# Mutating an antibody Fv against the protease Prp

The target was the ribosomal processing cysteine protease Prp from Eubacteriales. All structures and binding outcomes described here were computed, not measured.

Target sequence: MTTARFFTTGSRIDAVEVTGHAGYAEEGEDIVCAAVSANLDLTSCLLADVLGLDIKTEVDDEQARIRIELPKKLDEADEMQAQNALDALMLYFVNLKARYQDFIEVMEV

Starting design: VH: QVQLVQSGAEVKKPGASVKVSCKASGYTSTSLPMHWVRQAPGQGLEWMGYIIFKNGETKYNEKFKGKATMTSDTSASTAYMELSSLRSDDTAVYYCAREFIWVTAMFYWGQGTTVTVSS VL: DIVMTQSPSTLSASVGDRVTITCKASQSIGHKVAWYQQKPGKAPKLLISDRSLKRSGVPSRFSGSGSGTEFTLTISSLQPDDFATYFCQQHFVYPWTFGQGTKLEIK

Co-folded model of the target and the binder:
């Protein structure tokens, strides 16, 4: 089961955290893991390279976990674009869950 | 936890071949690449290529095409790398390495296999 | 192939020093740089990938920065355990390539 947690303060998404499982993957789970991994990488490229933001990233390989966190304060244009990126990521994961409900959970924290 | 355990050190004569094994345990997605990296004595690291267990797909660094042959046994969770027509400059430590599920980077490394080629 | 040029080759420093190791790519690699620590007789240990993605268990004194073609690994306050050889690597395109290494020695 892949779990995506979007951490919020009010309407602002501050961070996203994804955890997998440490066992063998079924075929449907492999598809979900590939899709999640690709979209996390795309989101990181947008935030870090295109927007030039100083995002904080962390991985815990014992828990199969990755976390991406925005700076606490951004200028207005960067806030808008960063929120659009994270909203798109969340919507993508929700759509992925609609197709692969046994393999992914999405929640706001 | 993910562990990669490689076969033991080998001493070979020029012209021989050697087959190094790398057994994965713990988390073992068959869709993620197993990479091979070499390090000559006192030298830096060189990426040799990868193999994907699920379909046997390989990618070789052109430098090692014809020298290295990568294979796998998915049921044994083991990757193999064979080096042919050994020369003294093939003397090195050979590592297997595996990606993390969320990040395309070499998180997990075997202990290394020393291959020594001497006359 | 993308050439990774690492500097300095050898760095002498004392416990408590702030040190930086620089890696320059022959072309843009976005943020796709990794840093490894290697001690004698051991496999390389990944510290950082994707420029600043720190692996769990890597001390807070390690950080990565840079963009495009120039990247740095910074150790803010050296500890005795940090004396090792450090390698940068681009993981943007195949073949993946490494810097020549920086040997960090006690002064």
């Amino acid at each position: 089961m892949t779990t995506a947690r979007f951490f919020t303060t009010g309407s602002r998404i501050d961070a996203v955290e994804v955890t997998g499982h440490a066992g063998y993957a079924e075929e449907g789970e492999d598809i979900v893991c590939a899709a999640v991994s690709a979209n996390l990488d795309l989101t990181s490229c947008l935030l870090a390279d295109v927007l030039g933001l100083d995002i904080k990233t962390e991985v815990d390989d014992e828990q199969a976990r990755i976390r991406i966190e925005l700076p606490k304060k951004l200028d207005e244009a960067d806030e808008m674009q960063a929120q659009n990126a994270l909203d798109a990521l969340m919507l993508y994961f929700v759509n992925l869950k609609a197709r692969y409900q046994d393999f992914i959970e999405v929640m706001e924290v | 936890q993910v562990q990669l355990v490689q076969s033991g050190a080998e001493v070979k004569k020029p012209g021989a071949s050697v087959k190094v094994s790398c057994k994965a345990s713990g988390y073992t997605s068959t869709s993620l690449p197993m990479h091979w990296v070499r390090q000559a004595p006192g030298q830096g690291l060189e990426w040799m290529g990868y193999i994907i267990f699920k379909n046997g797909e390989t990618k070789y660094n052109e430098k090692f095409k014809g020298k290295a042959t990568m294979t796998s046994d998915t049921s044994a969770s083991t990757a193999y790398m064979e080096l042919s027509s050994l020369r003294s400059d093939d003397t090195a430590v050979y590592y297997c390495a595996r990606e993390f599920i969320w990040v395309t980077a070499m998180f997990y490394w075997g202990q290394g296999t020393t291959v020594t080629v001497s006359s | 192939d993308i050439v990774m040029t690492q500097s300095p080759s050898t760095l002498s420093a004392s416990v408590g020093d702030r040190v930086t190791i620089t890696c320059k790519a022959s072309q843009s690699i976005g943020h796709k740089v990794a840093w490894y620590q290697q001690k004698p007789g051991k496999a390389p240990k990944l510290l950082i990938s994707d420029r600043s993605l720190k692996r769990s268990g890597v001390p807070s004194r390690f950080s990565g920065s840079g963009s495009g073609t120039e990247f740095t690994l910074t150790i803010s306050s050296l500890q005795p355990d940090d004396f090792a050889t450090y390698f940068c690597q681009q993981h943007f395109v195949y073949p993946w390539t490494f810097g020549q290494g920086t040997k960090l020695e006690i002064k």

Antibody residues are marked HC (heavy chain) or LC (light chain) and numbered sequentially along each chain. Unmarked residues belong to the target.

In the starting model, CDR-H3 set HC Trp102 among the target's strand residues Val18 and Ile66 and helix residues Cys33, Val36 and Ser37. CDR-L2 ran along the strand from Thr57 to Asp60, CDR-L1 met Asp41, Cys45 and Asp49, and CDR-H1 reached Ala22, Gly23 and Asp30. Each step was made on, and compared with, the best design so far, called the parent.

Step 1. HC p.Tyr27Phe removed a hydroxyl from a ring resting on Ala22 and Gly23, and LC p.His31Leu replaced a histidine that touched Cys45 and hydrogen-bonded to Asp49. Swapping them in was predicted to leave a far weaker binder. No reliable pose emerged, but leucine's inability to form a side-chain hydrogen bond with Asp49 may have contributed.

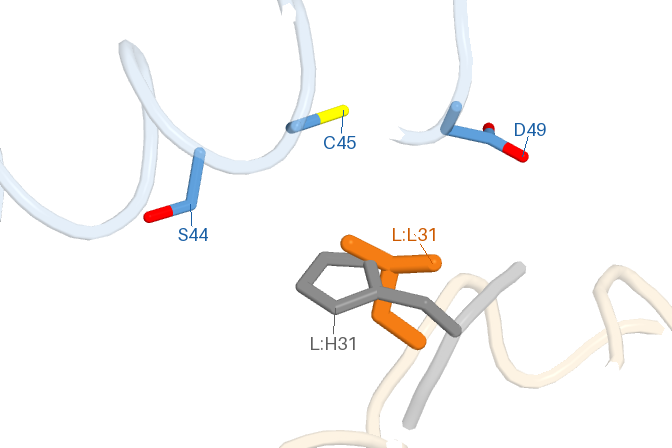
LC p.His31Leu is shown near Ser44, Cys45 and Asp49, with the old side chain gray, the new one orange and target residues blue. Only one of the repeated predictions is pictured each time, with dashes for its possible hydrogen bonds; the description keeps to bonds found in a majority of the models.

Step 2. HC p.Gly26Asp altered a glycine that grazed Ala22, and LC p.Ser56Thr a serine that touched Asp60 and paired backbones with Val59. Applied to the parent, they were predicted to be roughly binding-neutral and were not kept. The threonine added a hydrogen bond to Val59, while the aspartate found no lasting partner and HC Tyr27 left Ala22 and Gly23. Gain and loss may have cancelled.

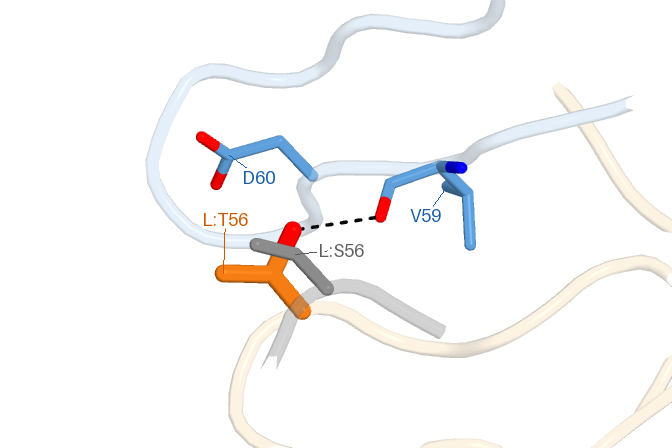
LC p.Ser56Thr is shown beside Val59 and Asp60.

Step 3. HC p.Trp102Phe shrank the ring lying between strands and helix, which also hydrogen-bonded to the Ala64 backbone. LC p.Leu53Ala trimmed a side chain lying on Thr57, Val59 and Ile66. The pair helped predicted binding, giving a new parent. The phenylalanine kept Val18, Ser37 and Ile66 without the hydrogen bond, the alanine touched only Thr57, and HC Val103 reached Val59. Less bulk perhaps let the loops settle against the strand.

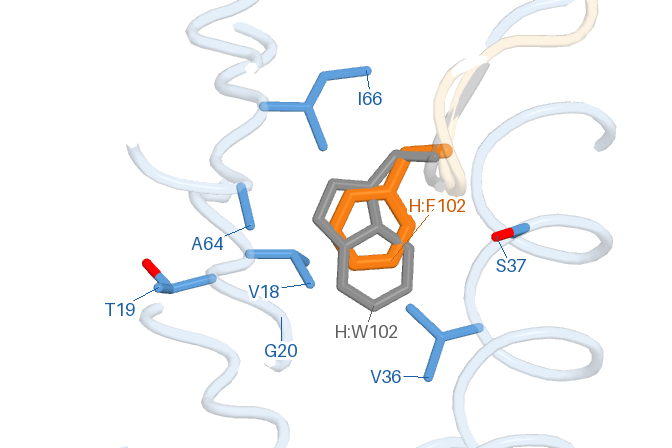
HC p.Trp102Phe is shown among Val18, Ser37, Ala64 and Ile66.

Step 4. LC p.Ser52Ile changed a serine that brushed Ile55 and Thr57, and LC p.Arg55Tyr replaced an arginine salt-bridged to Asp61. The result was modelled as a far looser binder than the parent. Its placement was uncertain, though losing the positive charge beside Asp61 was a plausible cost.

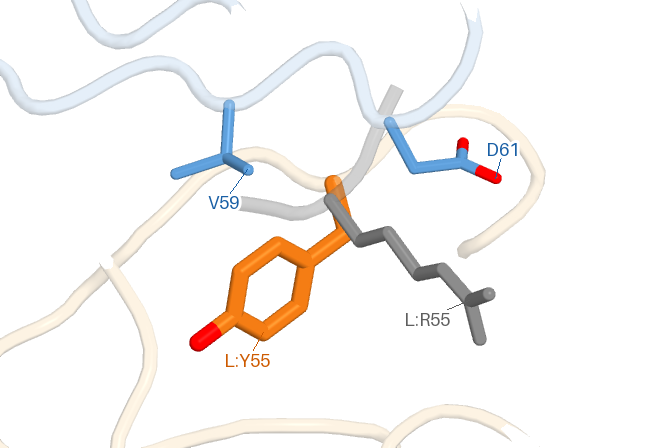
LC p.Arg55Tyr is shown with Val59 and Asp61.

Step 5. LC p.Ile29Val shortened a residue with no stable target contact, and LC p.Ala53Leu restored leucine where alanine touched Thr57. These swaps left a weaker predicted binder. The valine made no lasting contact, and the leucine spread over Thr57, Glu58, Val59 and Ile66. CDR-H3 contacts shifted, with HC Ile101 losing its backbone hydrogen bond to Ser37, so the leucine may have crowded that loop.

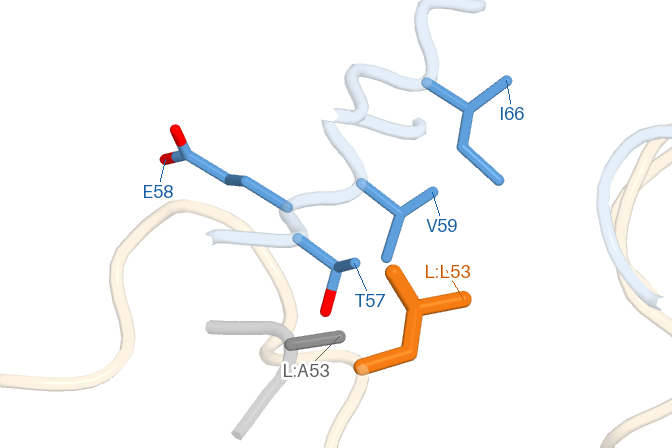
LC p.Ala53Leu is shown against Thr57, Glu58, Val59 and Ile66.

Step 6. HC p.Ile101Val shortened a residue contacting Cys33 and Ser37, and HC p.Phe102Ser removed the ring lying against Val18, Gly20 and Ile66. Together they strongly disfavored computed binding. The complex could not be modelled with confidence; a small polar serine probably left the mostly hydrophobic pocket unfilled.

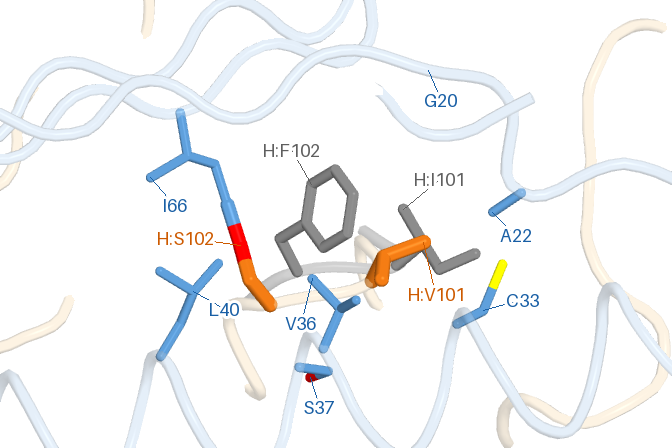
HC p.Phe102Ser and HC p.Ile101Val are shown near Gly20, Cys33, Ser37 and Ile66.

Step 7. LC p.Ser52His and LC p.Ala53His enlarged two small residues, the first skimming Ile55 and Thr57, the second resting on Thr57. For this binder, they were predicted to hinder binding. LC His52 made only glancing contacts, and LC His53 hydrogen-bonded to Ser44. Meanwhile HC Phe102 lost Ser37 and Ala64, and LC His31 its backbone bond to Asp49, suggesting that the added bulk disturbed other loops.

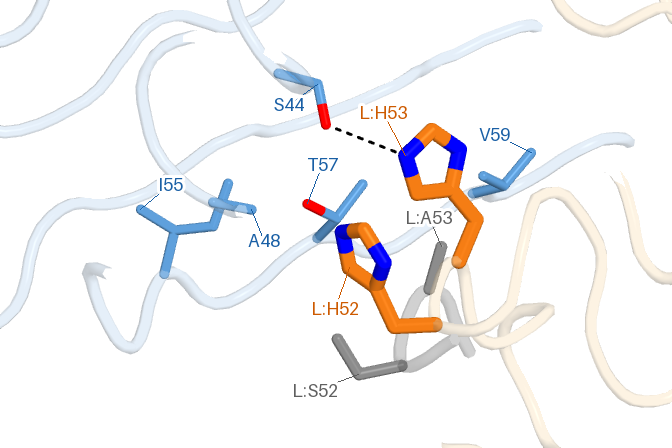
LC p.Ala53His and LC p.Ser52His are shown near Ser44, Ala48, Ile55 and Thr57.

Step 8. HC p.Ser29Arg replaced a hydrogen-bond partner of Asp30, and HC p.Phe107Asn a ring covering Val59 and Asp61. The resulting Fv was expected to bind more loosely than the parent. The arginine formed a salt bridge with Asp30 and hydrogen bonds to the His21 and Gly23 backbones. The asparagine bonded to Asp61 but left Val59, as did HC Val103. Lost hydrophobic packing apparently outweighed the polar gains.

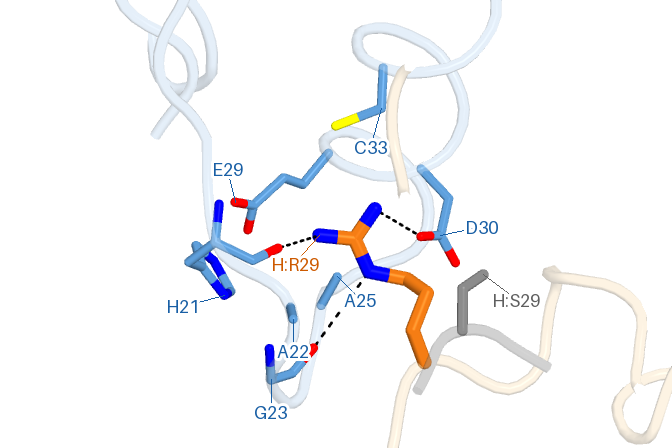
HC p.Ser29Arg is shown with His21, Gly23, Ala25 and Asp30.

Step 9. HC p.Phe100Met replaced a ring on Val59, Asp61 and Ala64, and HC p.Val103Gln a valine touching Val59. Swapping them in left a far weaker predicted binder, with no dependable pose. Flexible side chains, one of them polar, may have been poor cover for Val59.

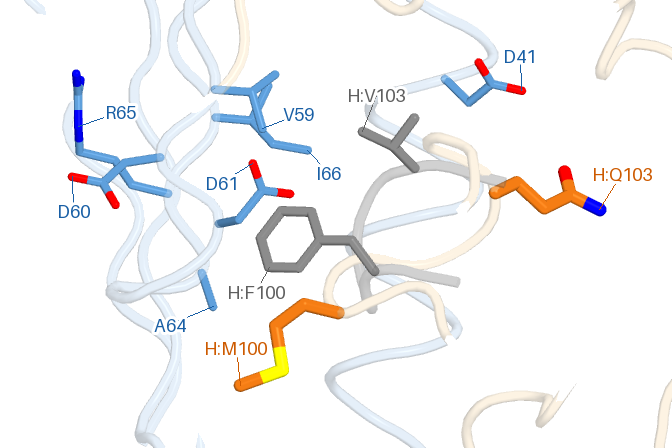
HC p.Phe100Met and HC p.Val103Gln are shown near Val59, Asp61, Ala64 and Ile66.

Step 10. HC p.Phe100Tyr added a hydroxyl to that same ring, and LC p.Ser56Thr again changed the serine beside Val59 and Asp60. Applied to the parent, they strongly disfavored predicted binding. Both kept their contacts and added hydrogen bonds, to the Arg65 and Val59 backbones respectively, so the contacts did not explain the result. The threonine's presence in the neutral pair of step 2 made the tyrosine the likelier cause.

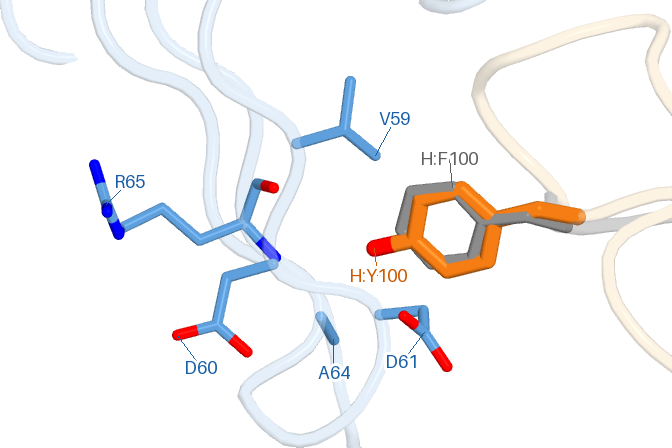
HC p.Phe100Tyr is shown with Val59, Asp61, Ala64 and Arg65.

Step 11. HC p.Phe100Asn removed the ring from Val59, Asp61 and Ala64, while HC p.Phe102Trp enlarged the one against Val18 and Ile66. The pair hindered modelled binding. The tryptophan regained its hydrogen bond to Ala64, but the asparagine only grazed Val59 and Asp61, which probably cost more than that bond returned.

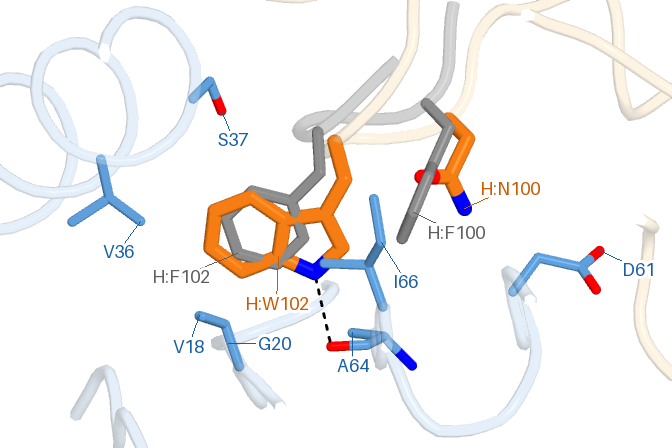
HC p.Phe102Trp and HC p.Phe100Asn are shown among Val18, Ser37, Asp61, Ala64 and Ile66.

Step 12. HC p.Phe102Lys put a charge where the ring met Val18 and Ile66, and LC p.Ala53Thr enlarged the residue on Thr57. The result was computed to be a much looser binder than the parent. No trustworthy pose was found, but burying lysine among nonpolar residues would likely be costly.

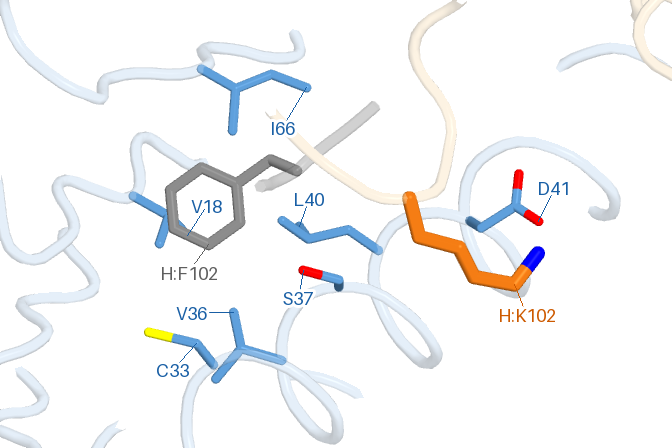
HC p.Phe102Lys is laid onto the parent's pose near Val18, Val36, Asp41 and Ile66.

Step 13. HC p.Phe102Trp again enlarged the ring against Val18 and Ile66, now with LC p.Lys54Thr at a residue whose backbone paired with Thr57 and Val59. These swaps left a stronger predicted binder, which became the parent. The tryptophan reached Thr2, Cys33, Val36 and Arg65 and hydrogen-bonded to the Ala64 backbone. The threonine, a residue well suited to strands, kept the pairing and added a bond to the Thr57 backbone. A fuller pocket and firmer pairing may both have contributed.

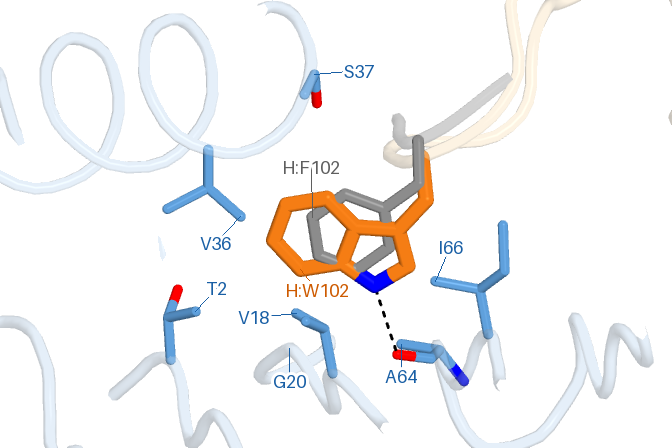
HC p.Phe102Trp is shown among Thr2, Val18, Val36, Ala64 and Ile66.

Step 14. HC p.Thr28Met changed a residue skimming Gly23, Tyr24 and Ala25, and HC p.Trp102Val removed the indole spanning Val18, Val36 and Ile66. Together they strongly disfavored predicted binding. The methionine held no stable contact and the valine touched only Ala34, pointing to the vacated pocket as the likely cause.

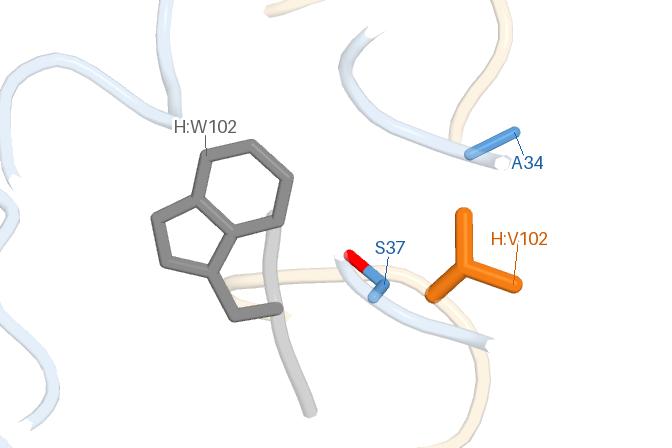
HC p.Trp102Val is shown near Ala34 and Ser37, with the parent laid onto the new pose.

Step 15. HC p.Val103Ile lengthened a residue just within reach of Val59 and Ile66, and LC p.Val93Ile one with no lasting target contact. They helped predicted binding and were carried forward. HC Ile103 settled against Ile66, LC Ile93 stayed off the target, and LC Asp50 no longer sat close to the like-charged Asp41. Snugger packing and less repulsion could explain the gain.

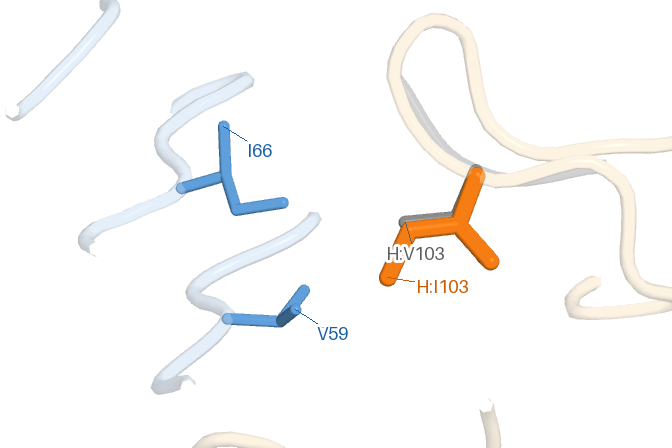
HC p.Val103Ile is shown beside Val59 and Ile66.

Step 16. LC p.Arg51Tyr replaced an arginine that brushed Ala48 and Leu53, and LC p.Thr54Gln the threonine bonded to Thr57 and Val59. The resulting binder was predicted to be looser than the parent. The tyrosine lay on Ser44, Ala48 and Ile55 and bonded to Cys45 and Asp49, but LC His31 lost Ser44 and Cys45. The glutamine lacked the extra Thr57 bond, and LC Asp50 again neared Asp41. These costs seemingly exceeded the gains.

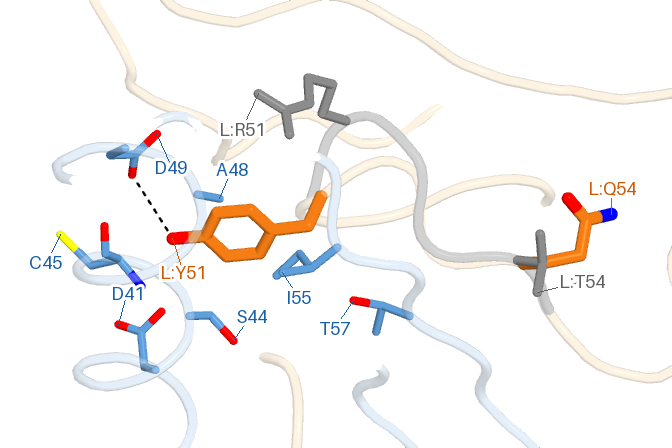
LC p.Arg51Tyr and LC p.Thr54Gln are shown with Ser44, Cys45, Asp49 and Thr57.

Step 17. HC p.Lys54Tyr changed a lysine that grazed Asp30, and LC p.Thr54Lys reverted the threonine paired with Thr57 and Val59. Swapping them in left a weaker predicted binder. The tyrosine found no steady partner, LC Lys54 kept only the Val59 bond, and HC Ser31 lost its hydrogen bond to Asp30. A looser hold at either site may have been responsible.

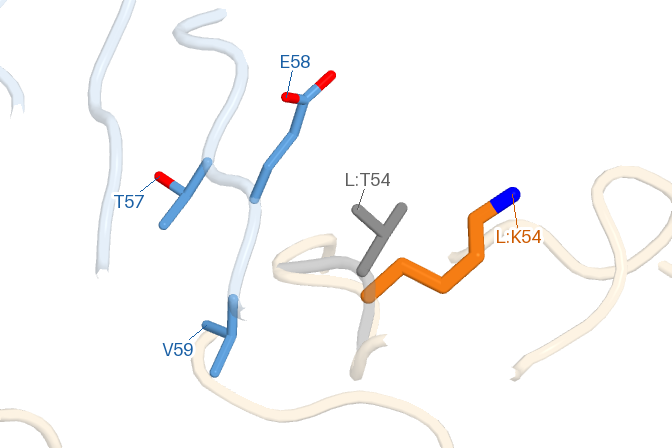
LC p.Thr54Lys is shown alongside Thr57, Glu58 and Val59.

The best design overall came from step 15. It differed from the start by HC p.Val103Ile, LC p.Leu53Ala, LC p.Lys54Thr and LC p.Val93Ile, and was predicted to bind far better, with a confidently modelled interface.

Final design: VH: QVQLVQSGAEVKKPGASVKVSCKASGYTSTSLPMHWVRQAPGQGLEWMGYIIFKNGETKYNEKFKGKATMTSDTSASTAYMELSSLRSDDTAVYYCAREFIWITAMFYWGQGTTVTVSS VL: DIVMTQSPSTLSASVGDRVTITCKASQSIGHKVAWYQQKPGKAPKLLISDRSATRSGVPSRFSGSGSGTEFTLTISSLQPDDFATYFCQQHFIYPWTFGQGTKLEIK

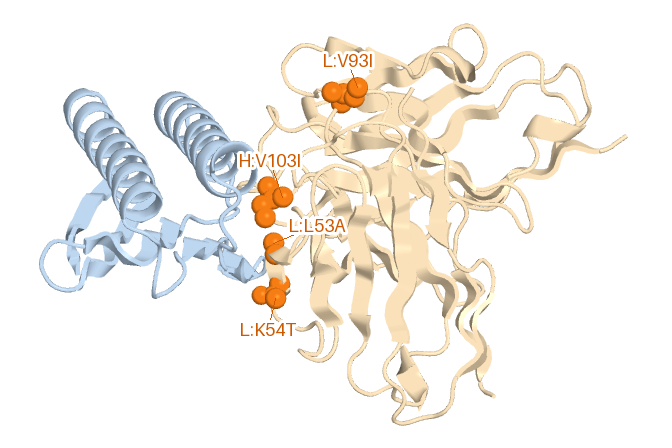
The final complex is shown with the target pale blue, the binder pale orange and the side chains that differ from the start as orange spheres.

Because mutations came in pairs, preferences at single positions remained inferences. The predictions favored a hydrophobic CDR-H3: an aromatic ring at HC 102, finally tryptophan, between Val18, Val36 and Ile66; phenylalanines at HC 100 and HC 107 over Val59; and isoleucines at HC 101 and HC 103. Along the target's strand, they favored a small alanine at LC 53 and a hydrogen-bonding threonine at LC 54. Around this core, they favored keeping LC His31 on Asp49 and LC Arg55 on Asp61. They disfavored small or charged residues at HC 102, every replacement tried at HC 100, bulk at LC 52 and LC 53, and new polar contacts gained at the expense of existing packing.